# Substitutions in a minibinder against a bacterial glyoxalase-family protein

The starting design is a 93-residue minibinder that rests its third and fourth helices against a bacterial glyoxalase/fosfomycin resistance/dioxygenase domain-containing protein.

Target sequence: MPQPIAYLSFNGNCADAMKFYERALGGKLELMMTFGDSPMCAQMPKESLSLIAHARLALEGGDSMGALYAGDCPPSMPYEGIKGVSLTLNYDTVEQAERVFDALADGGTVTMPMQPAFWAKTWGMLVDRFGTPWIVNGENLPI

Starting binder sequence: GFEFDESESDDELDAVLDELSEADDEEAAEEIFRNALERFAERSSEEEFLRIFKRLFSAYFSVFKALSPSINAWEEFRFFMIFFDELLRRRRR

Computed backbone of the complex, before any changes:
Amino acid sequence: MPQPIAYLSFNGNCADAMKFYERALGGKLELMMTFGDSPMCAQMPKESLSLIAHARLALEGGDSMGALYAGDCPPSMPYEGIKGVSLTLNYDTVEQAERVFDALADGGTVTMPMQPAFWAKTWGMLVDRFGTPWIVNGENLPI
Amino acid sequence: GFEFDESESDDELDAVLDELSEADDEEAAEEIFRNALERFAERSSEEEFLRIFKRLFSAYFSVFKALSPSINAWEEFRFFMIFFDELLRRRRR
Repeated sequence: MPQPIAYLSFNGNCADAMKFYERALGGKLELMMTFGDSPMCAQMPKESLSLIAHARLALEGGDSMGALYAGDCPPSMPYEGIKGVSLTLNYDTVEQAERVFDALADGGTVTMPMQPAFWAKTWGMLVDRFGTPWIVNGENLPI
Repeated sequence: GFEFDESESDDELDAVLDELSEADDEEAAEEIFRNALERFAERSSEEEFLRIFKRLFSAYFSVFKALSPSINAWEEFRFFMIFFDELLRRRRR
């Protein structure tokens, strides 16, 4: 079954965001390439070469299907934030879900505190300090 | 059958770069670029593949911009970074 992979765009702080997600989600940051190390090096202003052209965070799960992609919005493009989407995380236990929710919420805004629902023992919503919206579920309930 | 070594890979790369420079539409250029990347990903060391990717993409991007000046070049770059990353992942298996 195919699974979508989010490609997040940041406004100059992609490296910080991806390192934050590595800590919060427990994944491994397997690729982080700057524009300076990328094929676009010759087409970028010198001050933009340290921005991230492409990064991939491999997420825990035992196969290669779980990942986040990210990069910095180039300076020539308007940046409008991450809107109209939320990334959903499903954990086997309430304890895992609450730990990850709290880690992601650090410096961000909780929009729905972790609480019981009919589909999960706990769930919540937040926008993290980099502007990424998340939904976190812990231990789905049979419907 | 015929096998490539490092010196023959450079000749093959030069031939692909020439083919790209002569492409007359963006679909042809993309196909040449994609097929070449797949072939080189299977044969080259990881370090050589990054070098080859940089040269092929630079040539492709120049042709793409000349043929399709109104298309958002950054979306094309992002697409091929994902493709390159996928080819790298497949090699590590």

On helix 3, F53, K54, F57 and F61 lie along the target's D37–M40 loop and the nearby Q43. On helix 4, W74 and F77 cover a hydrophobic patch around target F35 and M40. The helix then crosses the target's strands, where R78 and I82 meet target Y7, M81 meets target M33 and H54, and D85 pairs with target H54 and R56.

Every structure and every gain, loss or tie described here is computed, not measured.

## Candidate 1: N72Y/W74M

N72Y/W74M leaves predicted affinity about the same. Methionine keeps tryptophan's contacts with target F35, P74 and M77 but gives up M40 and M44, while Y72 finds no lasting partner. A flexible hydrophobic side chain appears tolerable at binder position 74. The starting design remains the parent sequence.

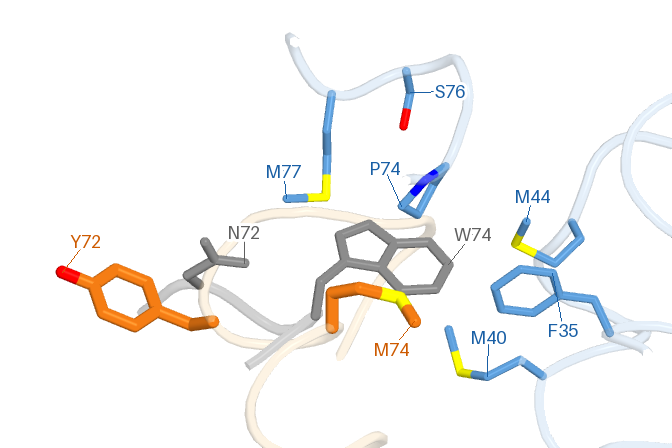
W74M and N72Y with target F35, M40, P74 and M77; old side chains are gray, new ones orange and target residues blue. Throughout, dashed lines are the polar contacts of just the one model drawn; a bond that most other predictions lack is treated as absent in the text.

## Candidate 2: F61L/D85E

Predicted affinity increases with F61L/D85E. E85 keeps the hydrogen bond to target H54 and the salt bridge to R56, and trades target L31 for Y69. L61 leaves target M40, which binder A73 picks up. Binder E46 and K65 gain polar contacts with target R56 and Q43, respectively, while binder F53 leaves the loop. Glutamate's longer reach may help, though its effect is not isolated. Both substitutions enter the parent sequence.

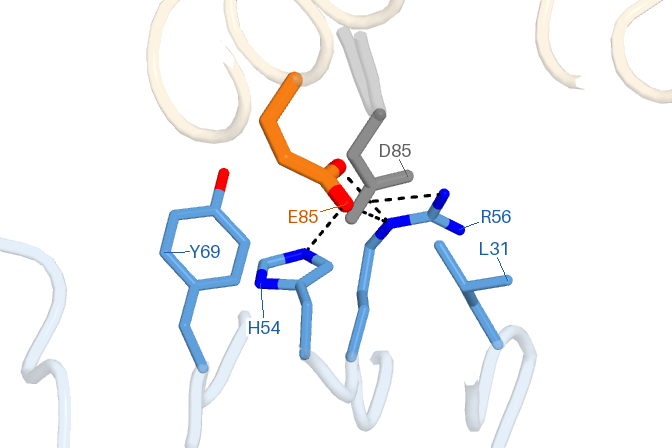
D85E among target L31, H54, R56 and Y69.

## Candidate 3: F57M/L88I/R89D

F57M/L88I/R89D ranks higher and is carried forward. M57 rests on target P39 as phenylalanine does, neither I88 nor D89 holds a contact, and binder E46 loses its salt bridge. The contacts do not explain the gain, although removing positive charge near target R56 could contribute.

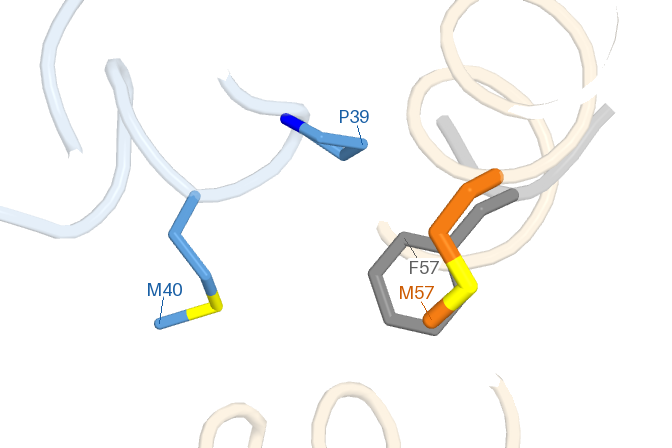
F57M beside target P39 and M40.

## Candidate 4: W74I/M81V/E85I

Predicted affinity is far lower for W74I/M81V/E85I, and the binder cannot be placed reliably. In the parent sequence, these positions cover the hydrophobic patch, target M33 and the target's H54/R56 pair. Shrinking two side chains while removing a carboxylate probably weakens several anchors at once.

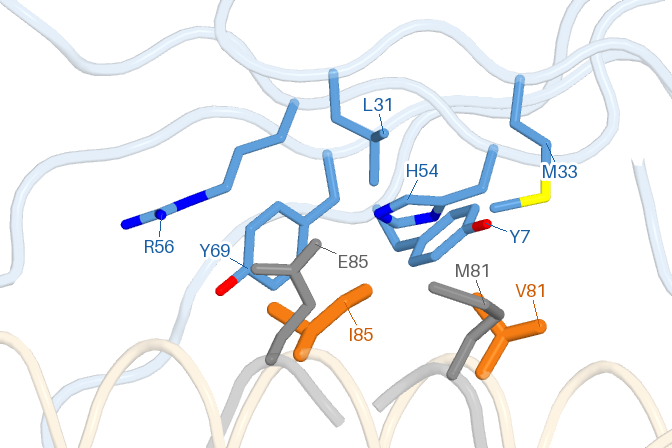
E85I and M81V near target M33, H54, R56 and Y69.

## Candidate 5: L50V/K54R

L50V/K54R is expected to reduce affinity sharply. R54 still hydrogen-bonds to the backbone of target D37, but lacks lysine's salt bridge to that residue and its packing against target P39. V50 loses leucine's faint contact with target L31 and M33, and binder M81 also leaves M33. Either substitution could be responsible.

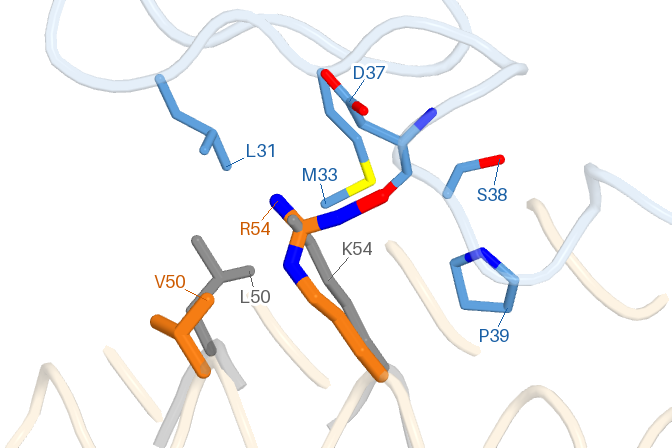
K54R and L50V with target L31, M33, D37 and P39.

## Candidate 6: W74Y/F79R

With W74Y/F79R, predicted affinity is higher, and the pair joins the parent sequence. Tyrosine covers the same target residues as tryptophan (F35, M40, P74 and M77), so a single ring seems sufficient. Binder position 79 has no persistent target contact before or after, and the source of the gain remains unclear.

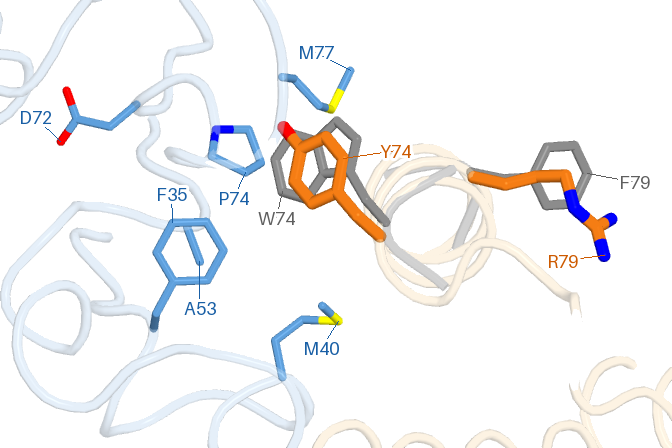
W74Y and F79R with target F35, M40, P74 and M77.

## Candidate 7: F77L/E85R/R92I

F77L/E85R/R92I ranks far lower, with no dependable binding geometry. The substitutions remove the ring lying against target S38–M40 and A53, along with the salt bridges from E85 to target R56 and from R92 to target E30. Arginine at binder position 85 may also repel target R56.

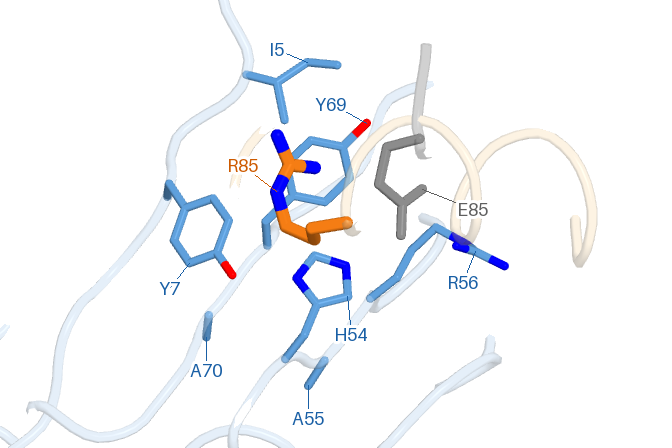
E85R laid onto the parent sequence's pose, near target H54, R56 and Y69.

## Candidate 8: K54R/K65R/Y74A

Predicted affinity decreases steeply with K54R/K65R/Y74A. Alanine only grazes target M40, vacating the patch that tyrosine covers, and binder A73 loses M40 too. R54 again leaves target P39, while R65 gains a hydrogen bond to target Q43. Lost hydrophobic packing is a plausible cause.

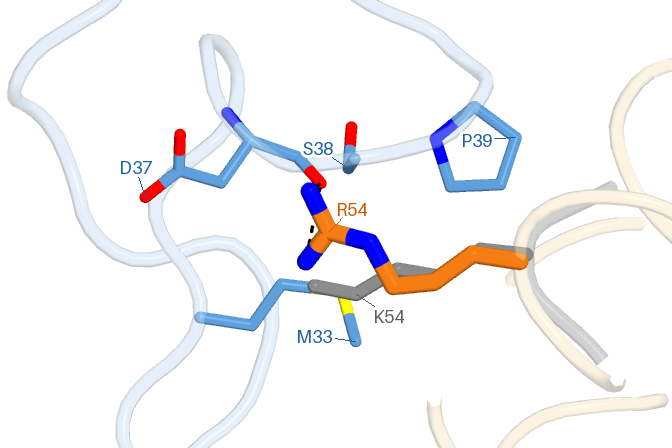
K54R beside target M33, D37, S38 and P39.

## Candidate 9: L50I/F77Y

For L50I/F77Y, predicted affinity is much lower. Y77 retains target P39, M40 and A53 but loses S38, and binder A73 and M81 come off target M40 and M33, respectively. The added hydroxyl may fit poorly here. However, I50, like V50, is β-branched and loses touch with the target, so it may share the blame.

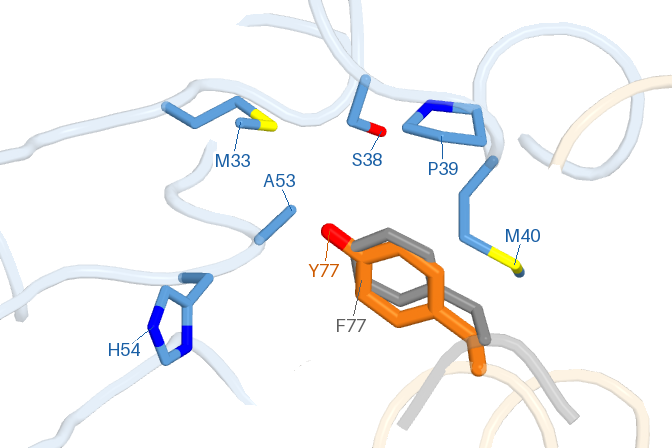
F77Y among target S38, P39, M40 and A53.

## Candidate 10: Y74F/E85D

Y74F/E85D is expected to reduce affinity. F74 loses target M40. D85 keeps the polar bonds to target H54 and R56 but no longer packs against either, suggesting that glutamate's extra methylene is useful. A new salt bridge from binder D89 to target R56 does not make up the difference.

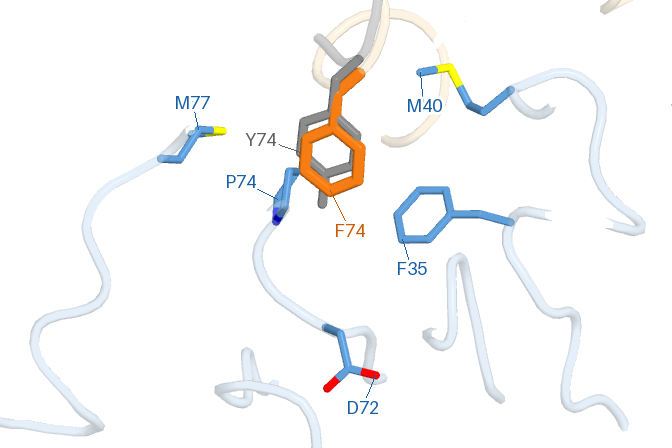
Y74F with target F35, M40, P74 and M77.

## Candidate 11: K54L/I82L

K54L/I82L ranks level with the parent sequence and is not kept. L54 gives up the hydrogen bond to target D37 but still lies against M33 and P39, so packing may matter more here than that bond. L82 preserves isoleucine's contacts with target Y7 and Y69.

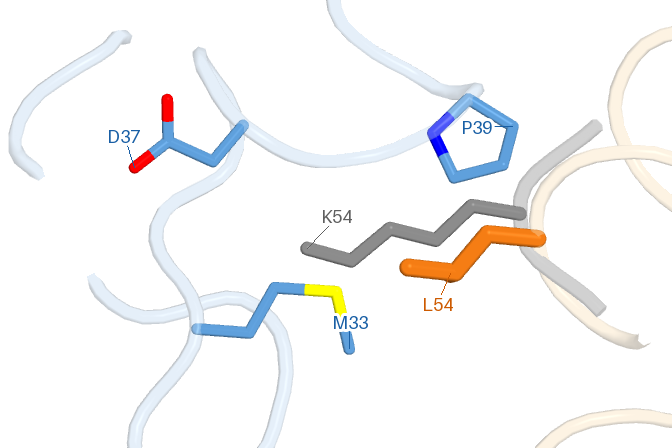
K54L next to target M33, D37 and P39.

## Candidate 12: Y74D/F77N/E85R

Y74D/F77N/E85R greatly decreases predicted affinity, and no reliable pose emerges. Small polar side chains replace both rings around target M40, and the charge facing target R56 is reversed. The hydrophobic and charged parts of the interface probably both suffer.

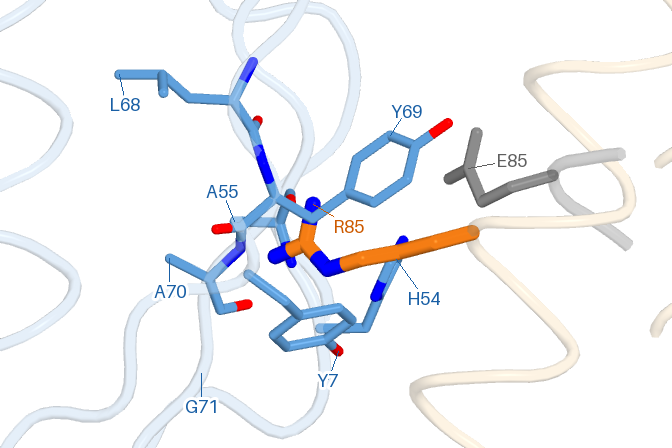
E85R superimposed on the parent sequence's pose, near target Y7, H54 and Y69.

## Candidate 13: F84Y/E85D

F84Y/E85D ranks much lower. Y84 only brushes target L31, losing phenylalanine's faint contact with R56. D85 keeps its polar bonds but again stops packing against target R56. Aspartate's shorter reach may contribute, but these modest changes hardly explain so large a drop.

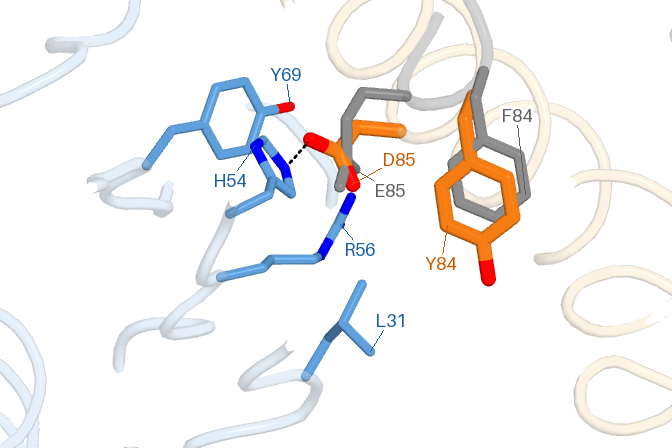
E85D and F84Y with target L31, H54, R56 and Y69.

## Candidate 14: K54V/L61Y/R78Y

Predicted affinity is lower with K54V/L61Y/R78Y. Y61 adds target M40, and Y78 adds packing and a backbone hydrogen bond at target A53. The short V54, however, loses target M33 and D37, and binder M81 also leaves M33. These losses may outweigh the additions, even with binder L50 now against that methionine.

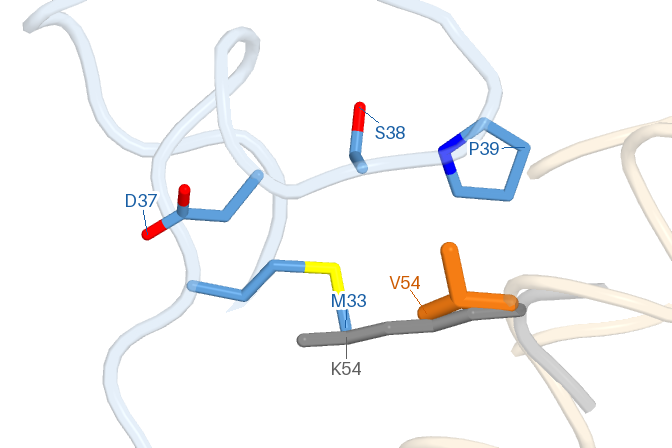
K54V near target M33, D37, S38 and P39.

## Candidate 15: A73L/Y74F

Predicted affinity is essentially unchanged by A73L/Y74F, so the parent sequence stands. L73 meets target M40 and Q43 as alanine does, and F74 keeps all of tyrosine's partners. The hydroxyl appears dispensable, at least alongside L73.

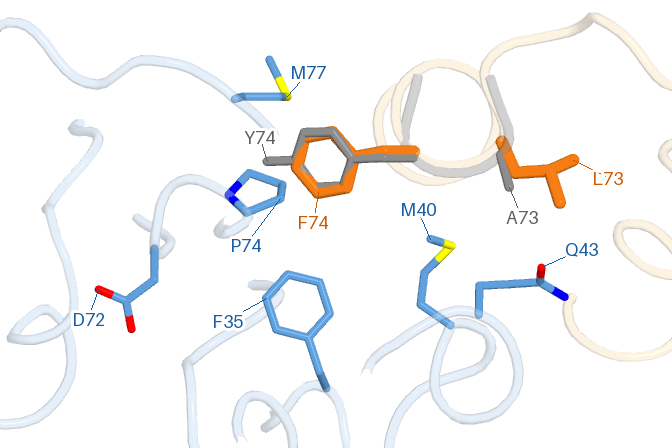
Y74F and A73L with target F35, M40, Q43, P74 and M77.

## Candidate 16: K65E/I82F/E85Q

K65E/I82F/E85Q decreases predicted affinity. Neutral Q85 keeps only target Y69, losing H54 and R56. F82 preserves the contacts with target Y7 and Y69, and E65 stays marginal at target Q43. The missing carboxylate is the likeliest cause, although binder D89 picks up a salt bridge to target R56.

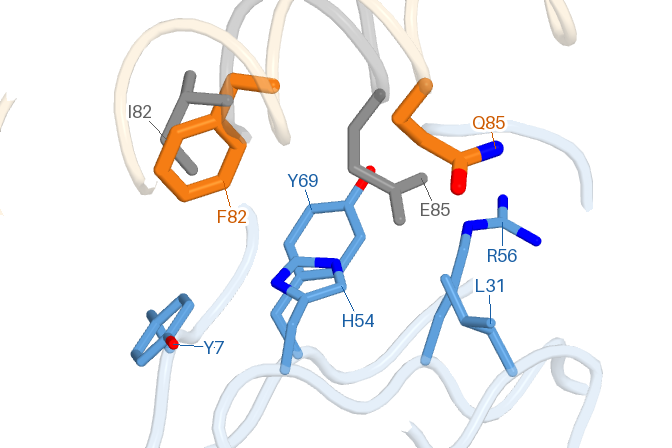
E85Q and I82F among target Y7, H54, R56 and Y69.

## Candidate 17: I71A/R78M/F80G

I71A/R78M/F80G is expected to enhance affinity and becomes the parent sequence. M78 lies against target Y7 as arginine does, perhaps suiting the ring better without a charge to desolvate. Binder positions 71 and 80 have no regular target contact in either form, so the contacts cannot assign the credit.

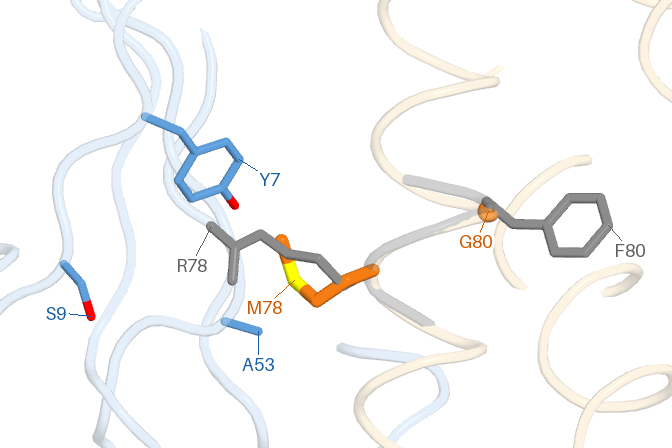
R78M and F80G with target Y7, S9 and A53.

## Candidate 18: Y74F/E85R

Predicted affinity is far lower with Y74F/E85R. F74 keeps tyrosine's contacts, whereas R85 loses the hydrogen bond to target H54 and replaces the salt bridge with a positive charge beside R56. Since Y74F is tolerated in candidate 15, charge reversal is the probable cause.

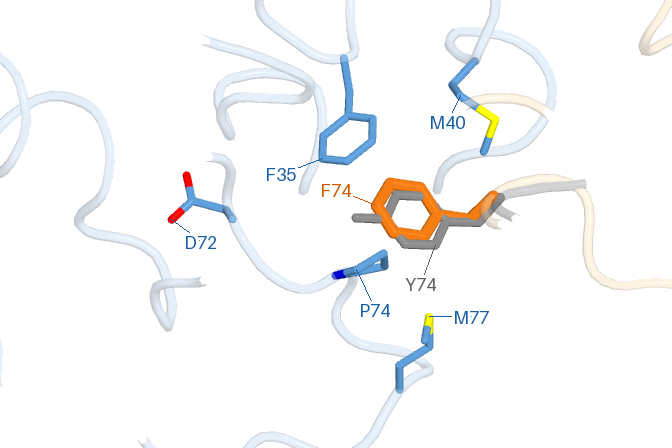
Y74F beside target F35, M40, P74 and M77.

## The resulting design

Candidate 17 is the best overall and ranks far higher than the starting design, with a confidently predicted interface. It carries F57M/F61L/I71A/W74Y/R78M/F79R/F80G/D85E/L88I/R89D.

Final binder sequence: GFEFDESESDDELDAVLDELSEADDEEAAEEIFRNALERFAERSSEEEFLRIFKRLMSAYLSVFKALSPSANAYEEFMRGMIFFEELIDRRRR

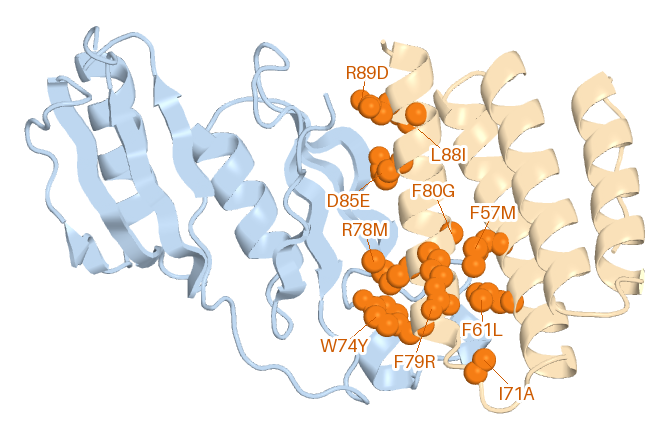
The final complex, with the target pale blue, the binder pale orange and side chains that differ from the start as orange spheres.

## What this target wants from a binder

Because the substitutions come in groups, preferences at single positions are inferences. The predictions most consistently favor glutamate at binder position 85, where it bonds to target H54 and R56 and packs against Y69. Every candidate that replaces it, whether with aspartate, glutamine, isoleucine or arginine, ranks lower.

Around target F35, P39 and M40, the predictions favor phenylalanine at binder position 77 and a sizeable hydrophobic side chain at 74, where tyrosine, phenylalanine, tryptophan and methionine all appear workable. Over the strands, nonpolar M78 and I82 cover target Y7, and M81 spans target M33 and H54. On helix 3, lysine or leucine at 54 reaches both target M33 and P39, with binder M57 and L61 adding packing on that proline.

The predictions argue against positive charge at binder position 85, alanine or aspartate at 74, and replacing F77. Arginine or valine at 54, β-branched residues at 50, and changes that pull binder M81 off target M33 also appear only in lower-ranking candidates.